# Mutating a nanobody against a tRNA methyltransferase

The target is a tRNA methyltransferase from Vulcanibacillus modesticaldus, possibly just one domain of it. The site is a mostly helical surface mixing hydrophobic, polar and charged side chains.

Target: MNSKLNPITRKFVNQRINTITPAELINLANQYHIPLSIEEAVNIIRILRKEKINIANKHQIMRLIKKIEKVVPPKTFKKIINLLKQF

Starting nanobody: QVQLQESGGGSVQAGGSLKLSCAASGRTFSEYIMGWFRQAPGQDREFVATINGRGDADYADSVKGRFTISRDNAKNTGYLQMNSLKPEDTAVYYCAAPHSALVFAPNPPIYWGQGTQVTVSS

Every structure and outcome here is a computer prediction, untested by experiment. Numbering is sequential along each chain, with no antibody scheme, and residues are the nanobody's unless marked as the target's. Each trial mutates the parent, the best design so far.

## Trial 1: G35→I

With G35→I, is predicted binding tightened or loosened?

Result: Greatly loosened. G35, in CDR1, only grazes target F12, and the variant has no reliable binding pose. There may be no room here for a branched side chain.

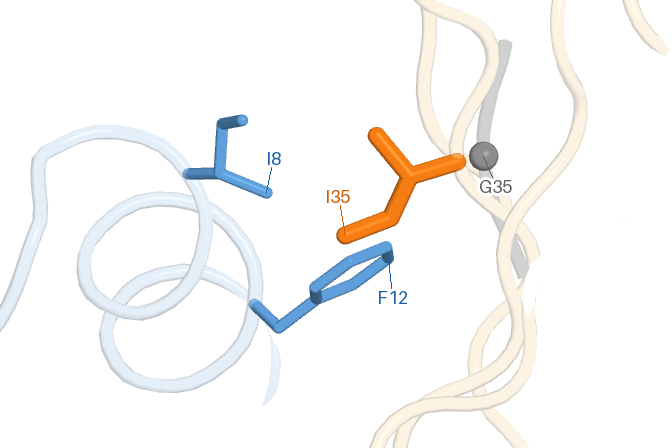
G35→I overlaid on the parent's pose near target I8 and F12, with the old side chain gray, the new orange and the target's residues blue. Here and below, any dashes link polar atoms that lie close in one sampled model; the text goes by what most predictions agree on, which may be fewer bonds.

## Trial 2: S100→F

Is S100→F predicted to be favourable or unfavourable for binding?

Result: Neither; it looks neutral, and the parent stays. S100, in CDR3, brushes target R16, whereas phenylalanine rests against it and adds a backbone hydrogen bond. Elsewhere, N52 meets target Q15 and D58 forms a salt bridge with target K52, but K64 nears that same lysine, perhaps offsetting the gains.

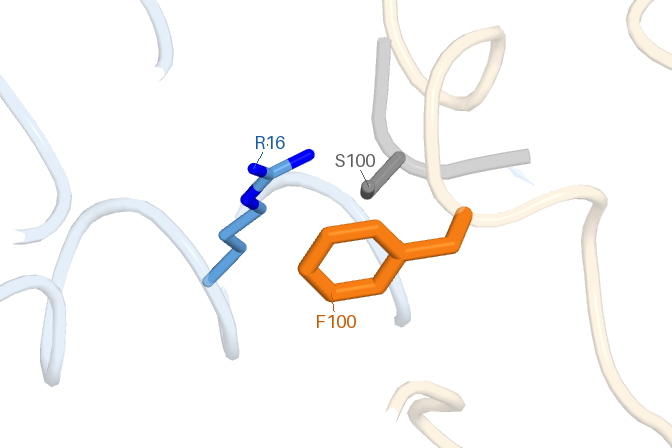
S100→F beside target R16.

## Trial 3: R54→Y

If R54→Y were the only change, would predicted binding remain the same?

Result: No, it would decrease. R54, in CDR2, hydrogen-bonds to the backbone of target T19 and forms a salt bridge with target E24. Uncharged tyrosine cannot form that bridge, which may be why no dependable pose emerges.

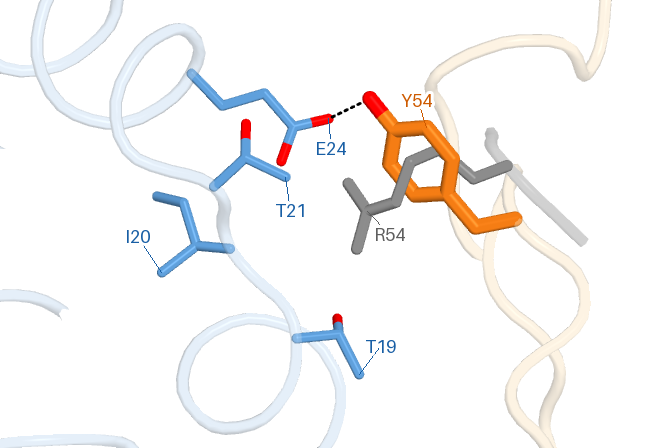
R54→Y near target T19, I20, T21 and E24.

## Trial 4: I33→M/G35→L/D58→A

Before ordering I33→M/G35→L/D58→A, should we expect it to hurt binding?

Result: Yes, predicted binding suffers badly. In the parent, I33 of CDR1 lies against target F12, Q15 and R16, while D58 of CDR2 skims target Q15. The variant cannot be placed reliably. Crowding at position 35 is a suspect, though nothing isolates it.

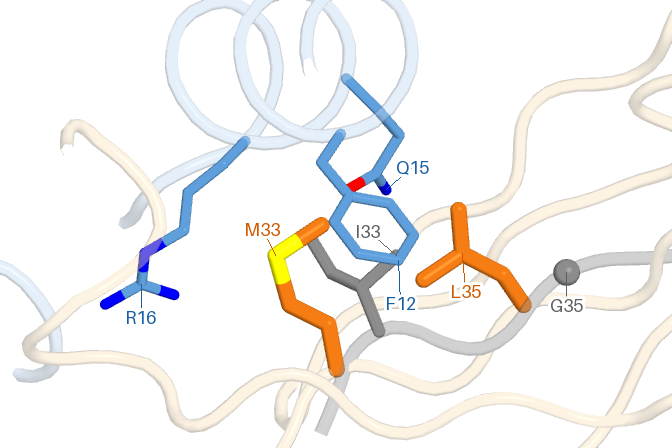
I33→M and G35→L near target F12, Q15 and R16.

## Trial 5: P98→V

Does P98→V strengthen or weaken the modelled complex?

Result: It strengthens it greatly and becomes the parent. Both residues at this CDR3 position press on target F12. Elsewhere, R45 reaches target I8, V103 reaches target R16 and D58 pairs with target K52, while I110 leaves target F12. Removing proline's backbone constraint may let the loop settle better while keeping a hydrophobic contact.

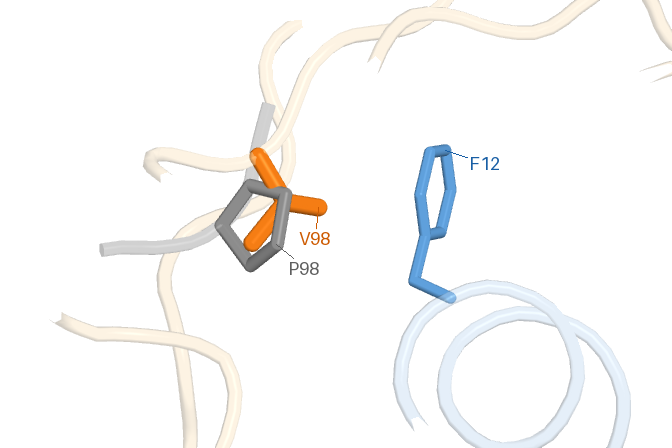
P98→V beside target F12.

## Trial 6: I33→R/S100→A/I110→S

Claim: I33→R/S100→A/I110→S is a better predicted binder than the parent. Agree or disagree?

Result: Disagree; it is predicted to bind far worse, with no credible pose. In this parent, S100 lies against target R16 and bonds to it through the backbone, and I110 of CDR3 touches target T9. Arginine at 33 would put a charge beside target F12 and R16, a plausible but unproven cause.

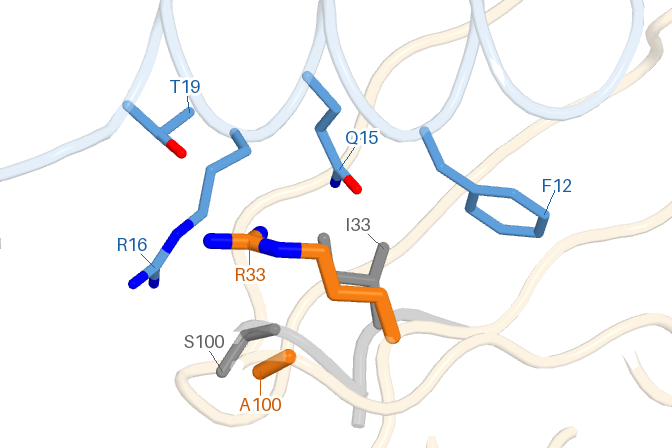
I33→R and S100→A near target F12, Q15, R16 and T19.

## Trial 7: R54→K/P106→F

With R54→K/P106→F, does modelled binding tighten or loosen?

Result: It loosens. Lysine keeps the hydrogen bond to target T19's backbone but loses the salt bridge to target E24, so positive charge alone seems insufficient. In CDR3, P106 sits against target F87, which the larger phenylalanine hardly reaches. Either loss could matter.

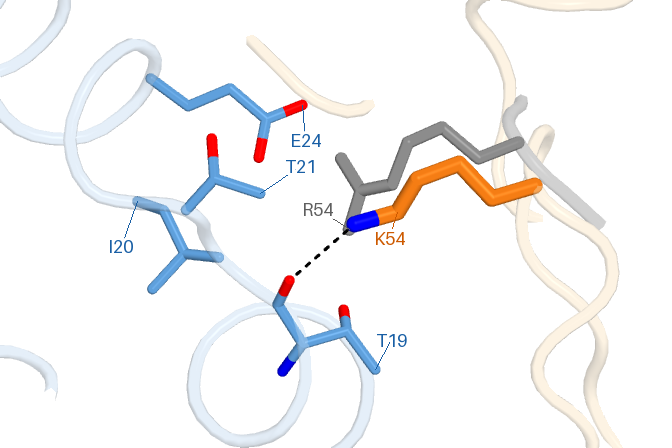
R54→K near target T19, I20, T21 and E24.

## Trial 8: M34→W/F104→Q

State whether M34→W/F104→Q is favourable or unfavourable for predicted binding.

Result: Unfavourable. F104, in CDR3, nestles among target V13, R16, I17 and L28. Glutamine leaves this largely hydrophobic patch, instead hydrogen-bonding to target Y32 and touching target F87, while I110 shifts from target T9 to F12. Position 34 remains marginal to target F12, although tryptophan could strain the nanobody's core.

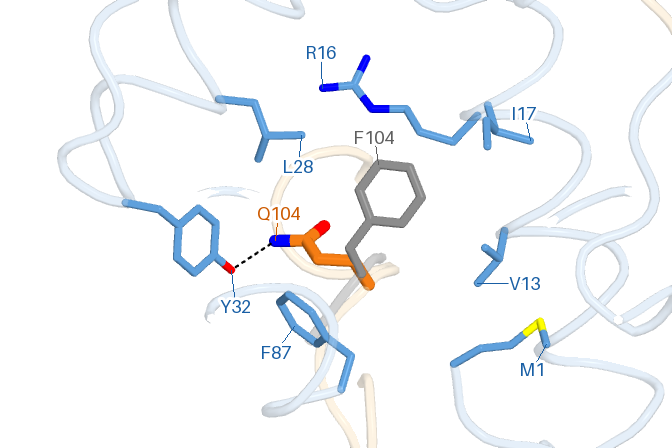
F104→Q among target M1, V13, R16, I17, L28, Y32 and F87.

## Trial 9: A105→S

With A105→S as the only difference, would predicted binding stay the same?

Result: Yes, roughly, so the parent stays. This CDR3 alanine just brushes target F87, and serine just brushes target Y32 and F87. The added hydroxyl apparently has little to do at the interface's edge.

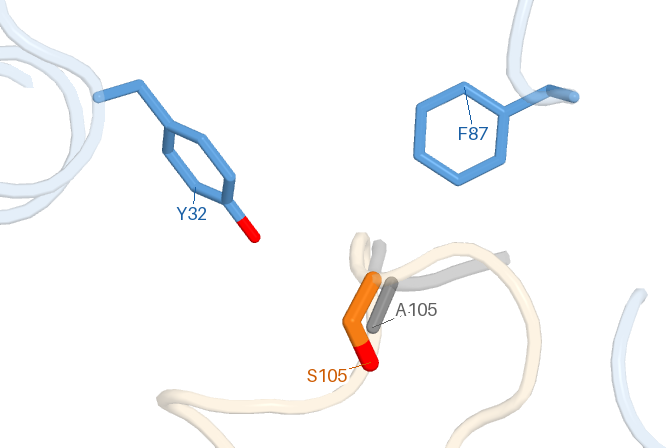
A105→S near target Y32 and F87.

## Trial 10: G35→D/N52→S/D58→T

Before G35→D/N52→S/D58→T goes on an order sheet, is it predicted to hurt binding?

Result: Yes, severely, and the pose becomes uncertain. N52, in CDR2, touches target Q15 and hydrogen-bonds to target T19, which serine may be too short to reach. Threonine cannot keep D58's salt bridge, and aspartate at 35 may bury a charge near target F12. Their effects cannot be separated.

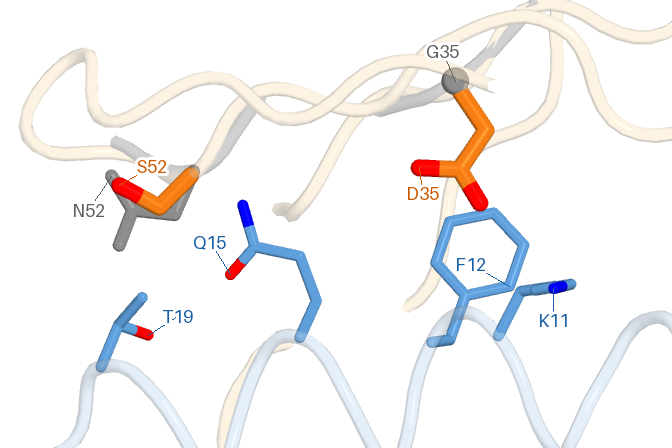
N52→S and G35→D overlaid on the parent's pose near target K11, F12, Q15 and T19.

## Trial 11: F104→M/A105→S

Does F104→M/A105→S strengthen or weaken the predicted complex?

Result: It strengthens it, and both mutations carry forward. Methionine keeps phenylalanine's contacts with target V13, R16 and L28, gives up target I17 and gains a backbone hydrogen bond to target Y32. I110 also regains target F12. Since A105→S alone looks neutral, methionine probably deserves the credit, perhaps as a more flexible hydrophobic fit.

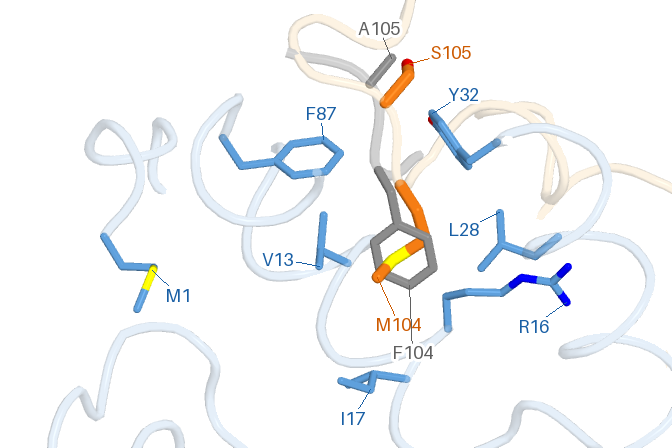
F104→M and A105→S among target M1, V13, R16, I17, L28, Y32 and F87.

## Trial 12: G35→R/D56→K/I110→M

Claim: G35→R/D56→K/I110→M improves predicted binding. Agree or disagree?

Result: Disagree; it fares far worse and finds no convincing pose. D56, in CDR2, rests on target T19 and bonds through its backbone to target Q15, while I110 touches target T9 and F12. Bulk at 35 is again suspect, as is added positive charge facing a basic helix.

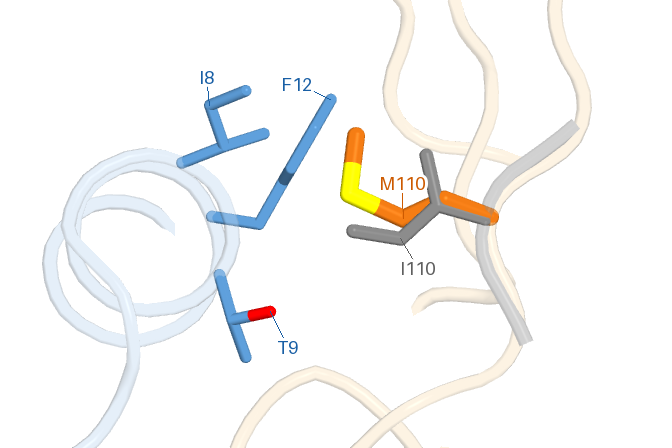
I110→M overlaid on the parent's pose near target I8, T9 and F12.

## Trial 13: N52→V/D58→G/S105→A

With N52→V/D58→G/S105→A, is predicted binding tightened or loosened?

Result: Sharply loosened. Valine touches target Q15 and T19 but lacks asparagine's hydrogen bond, and glycine surrenders the salt bridge to target K52. I33 also loses target Q15, and M104 loses target L28. Position 105 stays peripheral, so the CDR2 mutations are the likelier causes.

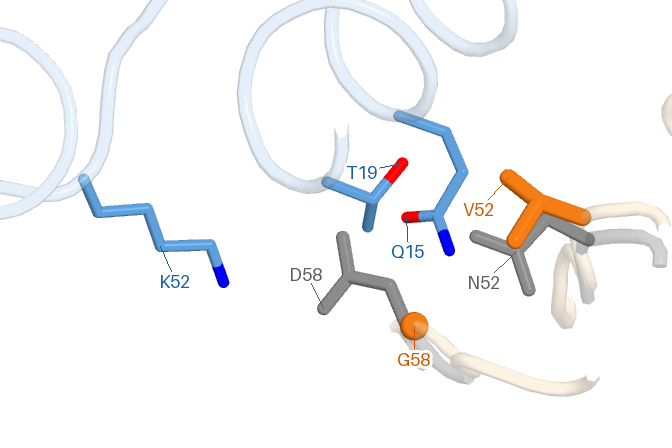
N52→V and D58→G near target Q15, T19 and K52.

## Trial 14: R54→Y/V103→Y/P108→Q

Is R54→Y/V103→Y/P108→Q expected to favour or disfavour binding?

Result: It is strongly unfavourable in the prediction, with no trustworthy pose. R54→Y is already a setback by itself. In CDR3, V103 fits against target F12, V13 and R16, where tyrosine may be too large, and P108 rests on target T9.

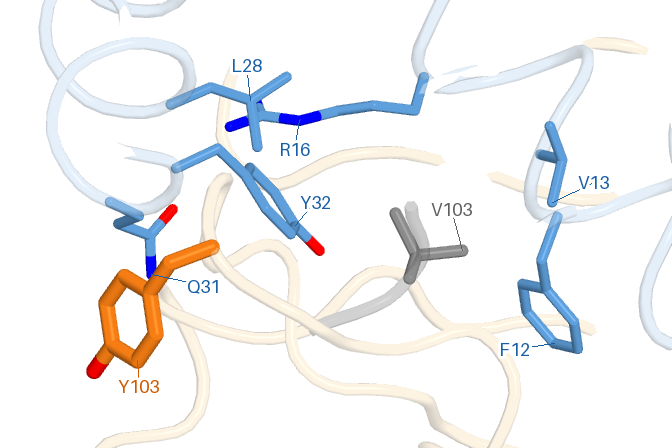
V103→Y overlaid on the parent's pose near target F12, V13, R16, L28, Q31 and Y32.

## Trial 15: D58→Y/V103→I

If D58→Y/V103→I were the only difference, would modelled binding remain the same?

Result: No, it would fall steeply. Tyrosine trades the salt bridge for packing against target Q15, T19 and K52, and T50 gains a hydrogen bond to target Q15. Isoleucine keeps valine's partners, but M104 loses target V13 and R16, and I110 loses target F12. The extra bulk at 103 may displace its neighbours, though neither mutation is tested alone.

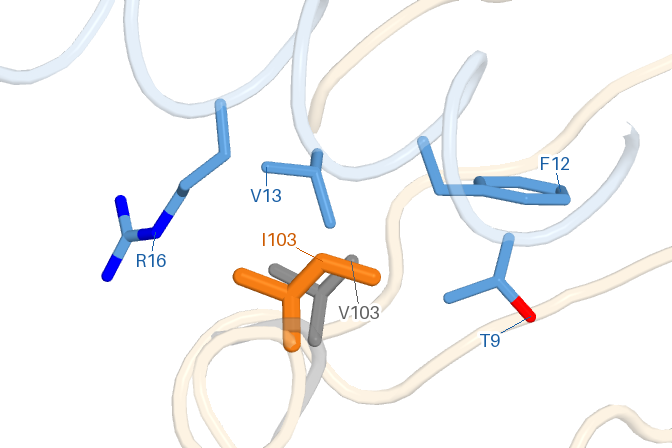
V103→I near target T9, F12, V13 and R16.

## Trial 16: M34→I/D58→F/S100→A

Before ordering M34→I/D58→F/S100→A, should we expect binding to suffer?

Result: No, it is predicted to help, and all three mutations carry forward. Phenylalanine replaces the salt bridge with broad packing across target Q15, N18, T19 and K52, and T50 hydrogen-bonds to target Q15. A100 keeps the backbone bond to target R16 without serine's packing, and position 34 stays marginal. I33 loses target R16, and I110 loses target F12. The ring may drive the gain, but it is not isolated.

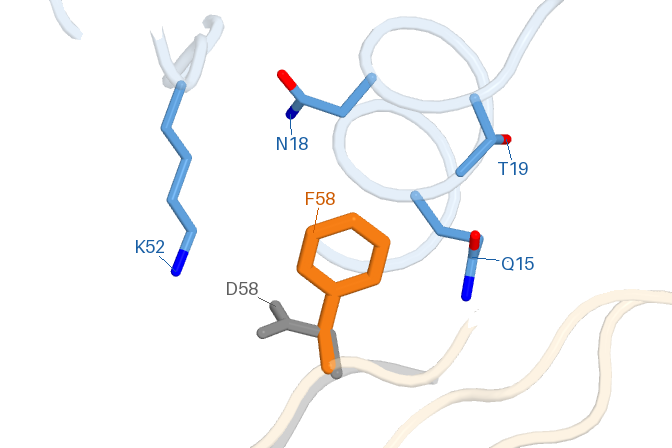
D58→F against target Q15, N18, T19 and K52.

## Trial 17: N52→H/V98→Q/I110→N

Does N52→H/V98→Q/I110→N strengthen or weaken the computed complex?

Result: It weakens it greatly, leaving no reliable pose. Polar residues replace V98, against target F12, and I110, against target T9, while histidine may disturb N52's hydrogen bond to target T19. Any of these could contribute.

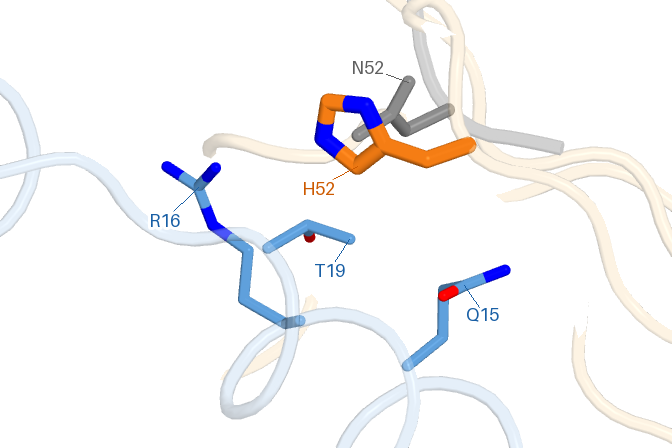
N52→H near target Q15, R16 and T19.

## What this target wants from a binder

The best design comes from trial 16. It carries M34→I/D58→F/P98→V/S100→A/F104→M/A105→S and is predicted to bind far better than the start.

Final nanobody: QVQLQESGGGSVQAGGSLKLSCAASGRTFSEYIIGWFRQAPGQDREFVATINGRGDAFYADSVKGRFTISRDNAKNTGYLQMNSLKPEDTAVYYCAAVHAALVMSPNPPIYWGQGTQVTVSS

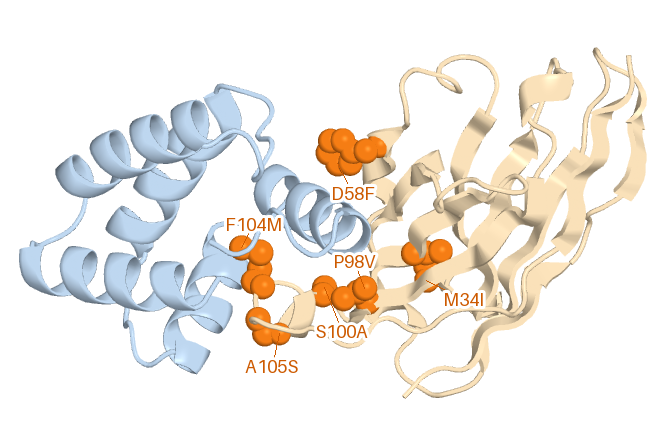
The final complex, with the target pale blue, the nanobody pale orange and side chains that differ from the start as orange spheres.

The predictions favour a hydrophobic cradle for target F12, built from I33, F37, A96, V98 and V103, with framework residues F37, R45 and W112 covering target I8. Valine in place of proline at 98 is the clearest single gain. Position 104 seems to want a flexible hydrophobic side chain against target V13, R16 and L28.

In CDR2, the predictions favour hydrogen bonds to target Q15 and T19 from T50, N52 and D56, and arginine at 54 for target E24. Position 58 accommodates phenylalanine in place of its salt bridge, while 100 and 105 appear tolerant.

They disfavour replacing G35 or R54. On weaker evidence from combined mutations, they also disfavour enlarging V103, replacing N52, and putting polar or charged side chains at 33, 98, 104 or 110.